The binder covered a mostly helical surface of bacterial chloramphenicol acetyltransferase, where a nonpolar patch of proline, tryptophan and alanines lay beside a polar rim of arginine, glutamine and aspartate.

Target sequence: MSGTASARETSPKQAAEDVYLDLARWPRREAYHFFRGFNQPFFGLCTRVDAAPLKAAVTSLGRPASLSLAYHFIALRLANQLEPMRYRLEGDRVRVHPVVHGGATVLRDDDSFGFAYIDHHDDFAAFCAQAAPAVESCRTGSVPFDPRPGDTAIIHFTTLPWVHFTSFSHARQVGLADSVPKIAFGRIDAEATPAGGRRLWLPLSVEVHHGLMDGLHAGRFVQAFEAALAQPAPWLAGAA

Starting nanobody, numbered sequentially rather than by an antibody scheme: EVQLVESGGGLVQAGGSLRLSCVASGINIANLLLAWYRQPPGNERDWVATINGGSTHYADSVKGRFTVSRDNAKNTLYLQMNSLEPEDTATYYCWDQLYVIWGQGTLVTVSS

Predicted structure:
Amino acid sequence: MSGTASARETSPKQAAEDVYLDLARWPRREAYHFFRGFNQPFFGLCTRVDAAPLKAAVTSLGRPASLSLAYHFIALRLANQLEPMRYRLEGDRVRVHPVVHGGATVLRDDDSFGFAYIDHHDDFAAFCAQAAPAVESCRTGSVPFDPRPGDTAIIHFTTLPWVHFTSFSHARQVGLADSVPKIAFGRIDAEATPAGGRRLWLPLSVEVHHGLMDGLHAGRFVQAFEAALAQPAPWLAGAA
Amino acid sequence: EVQLVESGGGLVQAGGSLRLSCVASGINIANLLLAWYRQPPGNERDWVATINGGSTHYADSVKGRFTVSRDNAKNTLYLQMNSLEPEDTATYYCWDQLYVIWGQGTLVTVSS
Repeated sequence: MSGTASARETSPKQAAEDVYLDLARWPRREAYHFFRGFNQPFFGLCTRVDAAPLKAAVTSLGRPASLSLAYHFIALRLANQLEPMRYRLEGDRVRVHPVVHGGATVLRDDDSFGFAYIDHHDDFAAFCAQAAPAVESCRTGSVPFDPRPGDTAIIHFTTLPWVHFTSFSHARQVGLADSVPKIAFGRIDAEATPAGGRRLWLPLSVEVHHGLMDGLHAGRFVQAFEAALAQPAPWLAGAA
Repeated sequence: EVQLVESGGGLVQAGGSLRLSCVASGINIANLLLAWYRQPPGNERDWVATINGGSTHYADSVKGRFTVSRDNAKNTLYLQMNSLEPEDTATYYCWDQLYVIWGQGTLVTVSS
């Protein structure tokens, strides 16, 4: 049993042929075969997204909501709605997970880091009810360091709150069949607008396996994330 | 090609009812976050209602009068509007979170 995990399942109940892509009919099968042979098949993009509307909406909600929980919720929910973000290499096949959850790095009080496991929920209030205690337990060191090797039904999240990065790359072990998408967030910097308001620029990095996705898919994720941060009301609806 | 097409608007007397429809094509709406917005004449678009999995949520100004629902078999989002007030006069839009698209809108005019 993993130490910090919520009561979510760590894998599908049962594998069946319905849980794998039909490679013969997949339009990307040639690209898949081409890129899976690369030593470093991941590609990434970095951009920044205006979080000011999301910050305002979250501030009005109060605890346990936080800006960080909100943009993790949005990113994880979007990863569950964009099917390629749920693809994983499994031998010569591509598994399509029905649900993926989040594994987020959290700085601990002693300046080490641990992993907080944050479950997918459709509802922001339910997400916070699970994720906030998980992050707190990780921050205080109440749970052990647990990277959950072998869990592929996950999105890897990293936050670098000290750096407004303009580029970022994740550490990877060469020669492993890692296909888990990796998302990073950086330090928010404020910028005055010509109209007299303020933008809050959140650095965003998205790194994905090129055998499973193209720039089109990564771009769709980024565009949807930008739109969500700009119009947060539907995303946060129902939270107290 | 992803499209959202609103319909069902029209002229209605205060106190009346209308049901708006939003038919989606090129996208399966079954598990998406969907919303209704409205734009009163000369004003910004305002959030009206959200459907999110099995949950629904409403702006305070319409709570208790409007009901959002979806029919997955028809790939259609609905807004049932009851007890309409002149302040509900607006062009109504459905919204899809995933592809950042607006439909064409359907005009609702509530006369006093």

All structures and changes in binding were computed predictions, not measurements. At the outset, the nanobody's Leu33, Ala35, Tyr37, Trp47, Thr50 and Trp95 gathered around the target's Pro234. Each mutant was compared with the parent sequence, meaning the best design up to that point.

The first mutant combined L32S, L33W and Q97K. Leu32 had rested against the target's Gln81, Leu33 against its Pro234 and Trp235, and Gln97 against that same tryptophan. The mutant was predicted to bind far worse. It had no reliable placement on the target, so crowding by the new tryptophan and burial of the lysine's charge were only possible explanations.

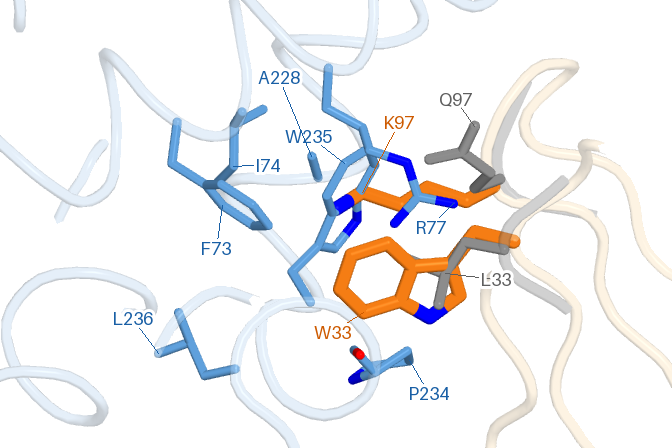
Q97K and L33W are overlaid on the parent's pose, with old side chains gray, new ones orange, and target residues including Arg77, Pro234 and Trp235 blue. Here and below, any dashes link polar atoms that lie close in one sampled model; some don't hold up in repeat predictions, and the text doesn't count them.

N52K and V100Q came next. Asn52 in CDR2 had hydrogen-bonded to the target's Arg77 and Asp122 backbone, while Val100 in CDR3 touched its Ala227. This pair came out far behind in the prediction, with no dependable contacts to inspect. Lysine may have broken the asparagine's bonds while bringing a positive charge close to the arginine.

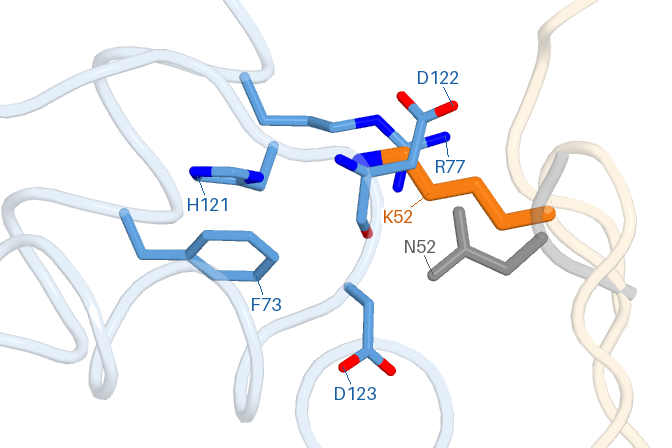
N52K is shown near the target's Arg77, Asp122 and Asp123.

T50F and W95T changed two neighbors of the target's Pro234. Thr50 had also touched the target's Ala237, and Trp95 had hydrogen-bonded to its Gln231. By the model, this mutant was much less likely to bind. Its position was uncertain, but enlarging one side chain and shrinking the other plausibly spoiled the fit around the proline.

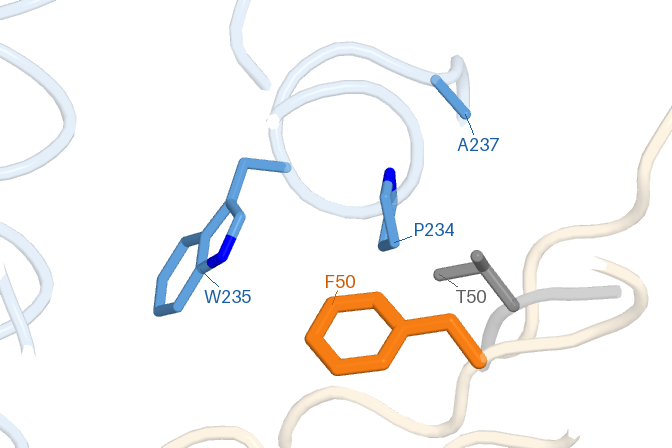
T50F appears beside the target's Pro234, Trp235 and Ala237.

Another mutant carried L32N, N52R and L98M. Leu32 and Leu98 had both leaned on the target's Gln81, with Leu98 also reaching its Leu82, and Asn52 had bridged its Arg77 and Asp122. Predicted binding was far weaker, and no trustworthy complex emerged. Like lysine, arginine might have been too long and too positive for that bridge.

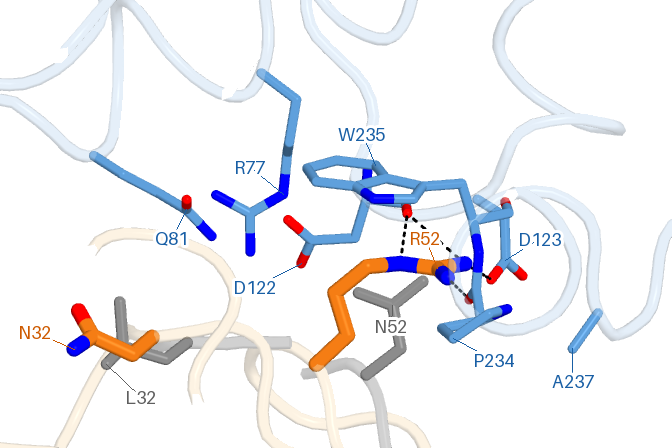
N52R and L32N are drawn with target residues including Arg77, Gln81 and Asp122.

L32H, A35G and Y99S altered the leucine beside the target's Gln81, the alanine against its Pro234 and a tyrosine grazing its Arg220. The prediction put this mutant well behind the parent sequence. Without a settled structure the cause stayed open, though glycine could have left a gap beside the proline.

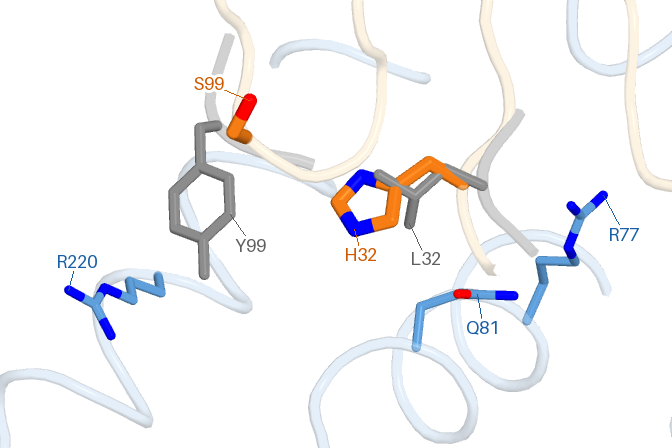
L32H and Y99S are shown with the target's Arg77, Gln81 and Arg220.

L32N was then joined by N52S and H57Y. Leu32 and Asn52 had met the polar rim, and His57 had lain over the target's Ala237 and Gly238. This combination was predicted to bind much worse and could not be placed reliably. Serine may have been too short to reproduce the asparagine's hydrogen bonds, or tyrosine too large for the histidine's site.

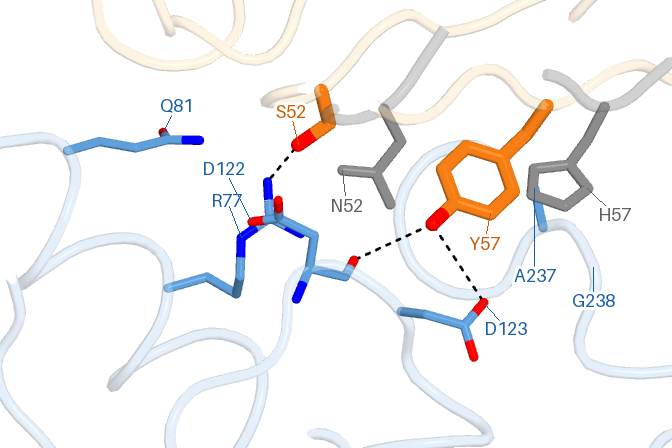
H57Y and N52S appear with the target's Arg77, Asp122, Ala237 and Gly238.

L33Y and L98F put aromatic rings in place of two leucines, the first on the target's Pro234 and Trp235, the second on its Gln81 and Leu82. The model judged binding far less likely and left the arrangement unresolved. Broad, rigid rings perhaps fitted poorly into spaces that suited a branched side chain.

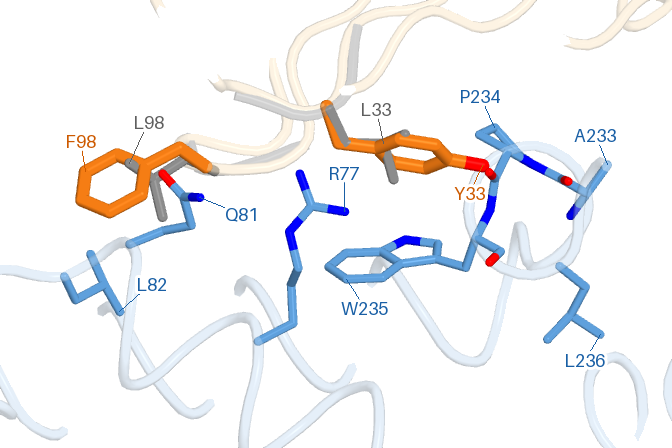
L98F and L33Y are drawn near the target's Gln81, Leu82, Pro234 and Trp235.

Two adjacent CDR1 swaps, N31S and L32S, followed. Both old residues had engaged the target's Gln81, Asn31 through a backbone hydrogen bond and Leu32 through packing. The mutant came out a long way behind in the prediction. No firm contacts were available to explain this, and since serine can make the same backbone bond, a change in loop shape was one possibility.

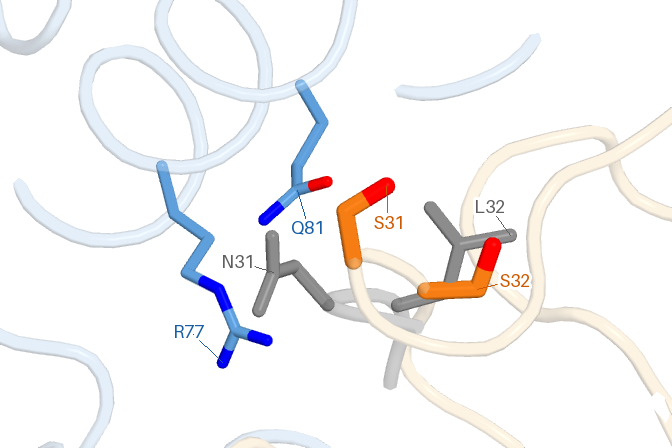
N31S and L32S are shown beside the target's Arg77 and Gln81.

In the mutant with L33W, H57V and L98N, the replaced Leu33 and His57 had covered the nonpolar patch, and Leu98 had touched the target's Gln81 and Leu82. It was predicted to bind much more weakly, in no definite orientation. Bulk at binder position 33 was again a suspect, as was the loss of nonpolar contact at 98.

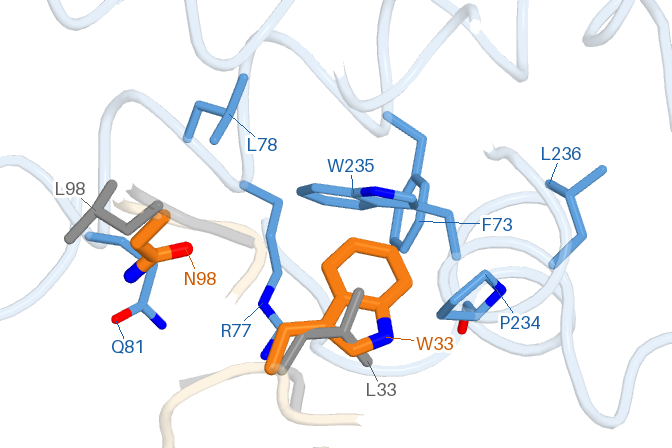
L33W and L98N appear among the target's Leu78, Gln81, Pro234 and Trp235.

L32D and A35I placed an acid where leucine had met the target's Gln81 and a branched side chain where alanine had met its Pro234. Binding became far less likely, by the model. The geometry was unclear, but isoleucine may have crowded the proline, or aspartate may have been costly to withdraw from water.

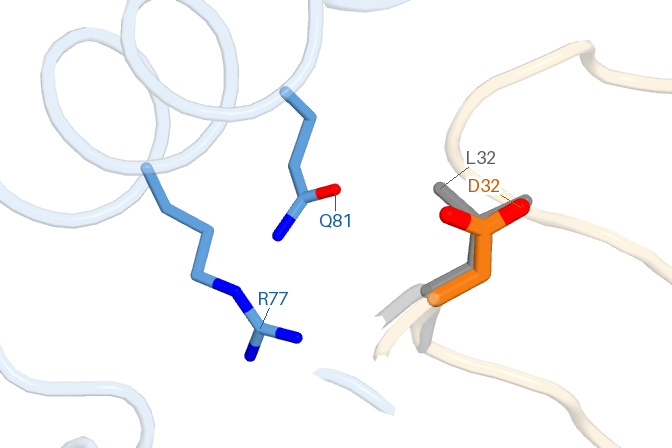
L32D is drawn with the target's Arg77 and Gln81.

L32S returned alongside V100W, changing residues that had touched the target's Gln81 and Ala227, respectively. This mutant was predicted to bind far worse, so the starting design remained the parent sequence. Although no convincing complex was found, tryptophan seemed large for a spot where valine already reached the target's helix.

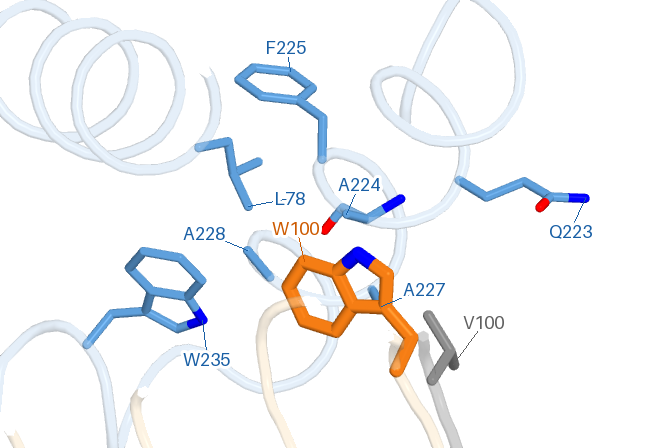
V100W is shown near the target's Gln223, Ala224 and Ala227.

S55T and Y99G were tried together. Ser55 had made no lasting contact, and Tyr99 had only brushed the target's Arg220. The mutant was predicted to bind far better and became the parent sequence. Thr55 still lacked a steady partner, and Gly99 just grazed the target's Ala227. Elsewhere, the binder's Tyr37 gained a hydrogen bond to the target's Gln231, while its Val100 lost contact with the target's Ala227. Glycine may have let CDR3 resettle, but these modest changes did not clearly explain the gain, and neither swap was tested alone.

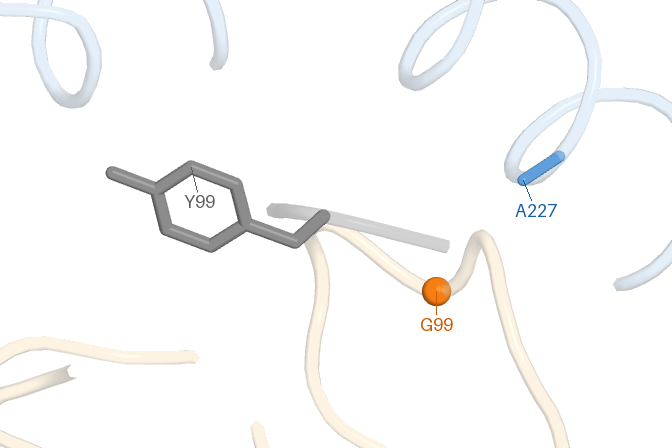
Y99G is shown by the target's Ala227, with the old binder overlaid on the new pose.

On that background came L32N, Q97G and the reversal G99Y. Leu32 had rested on the target's Gln81, Gln97 on its Gln81 and Trp235, and Gly99 lightly on its Ala227. The mutant came out far ahead in the prediction, and all three swaps were carried forward with Thr55.

Asn32 only skimmed the target's Arg77 and Gln81, Gly97 lay lightly against its Leu78, Ala224 and Trp235, and Tyr99 now pressed against its Arg220. The binder's Asn31 gained hydrogen bonds to the target's Arg77 and Asn80 backbone. In exchange, Ala35 and Trp95 lost their packing against the target's Pro234, as did Tyr37 against its Gln231. Removing the side chain at binder position 97 may have let CDR1 settle onto the polar rim, though no swap was isolated. L32N had also appeared in two losing mutants, so the accompanying swaps evidently mattered.

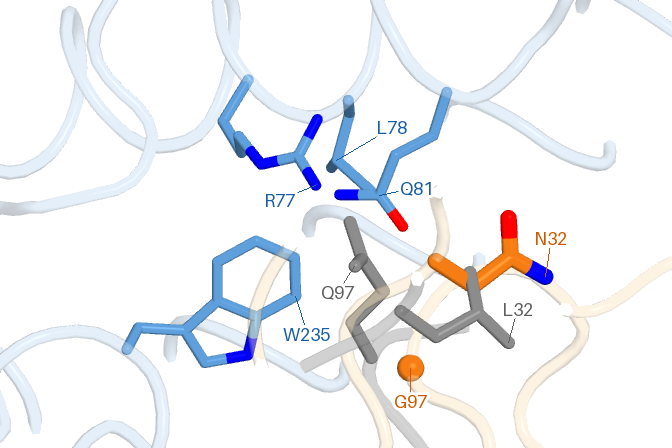
Q97G and L32N appear with the target's Arg77, Leu78, Gln81 and Trp235.

L33F, T55R and L98E followed. Leu33 had sat on the target's Pro234 and Trp235 and made a backbone hydrogen bond to its Gln81. Thr55 by now touched the target's Asp123, and Leu98 its Gln81 and Leu82. Much weaker binding was predicted, with no reliable placement, and the parent sequence was kept. A ring at 33 or a charge at 98 may have outweighed any attraction between the new arginine and the aspartate.

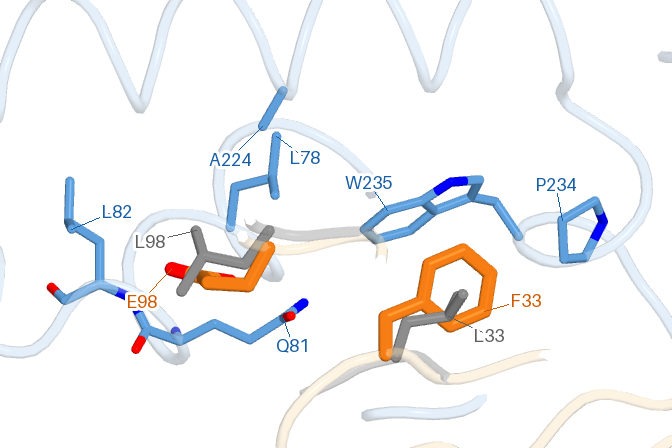
L33F and L98E are drawn near the target's Gln81, Leu82, Pro234 and Trp235.

The best design overall differed from the start by L32N, S55T and Q97G. It was predicted to bind far more tightly, with a confidently modelled interface.

Final sequence: EVQLVESGGGLVQAGGSLRLSCVASGINIANNLLAWYRQPPGNERDWVATINGGTTHYADSVKGRFTVSRDNAKNTLYLQMNSLEPEDTATYYCWDGLYVIWGQGTLVTVSS

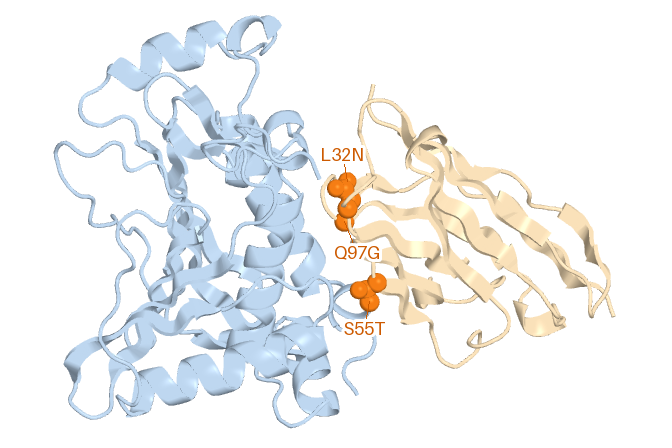
The whole final complex shows the target in pale blue and the binder in pale orange, with side chains that differ from the start as orange spheres.

The predictions favored a binder that covered the target's Pro234 with Leu33, Tyr37, Trp47 and a small Thr50, and met its Leu82 and Ala227 with the aliphatic Leu98 and Val100. Along the polar rim they favored compact hydrogen-bonding side chains: Asn31 and Asn52 for the target's Arg77, Asn52 and the Gly54 backbone for its Asp122, and His57 for its Asp123. Asn32, Gly97 and Tyr99 were favored as a set, in the presence of Thr55.

The changes to avoid, by the model, were aromatic rings at binder position 33, replacement of Asn52 or Leu98 and, more tentatively, added bulk at 35, 50 or 100. Every mutant carried several swaps, so these cautions rested on combinations rather than on single residues.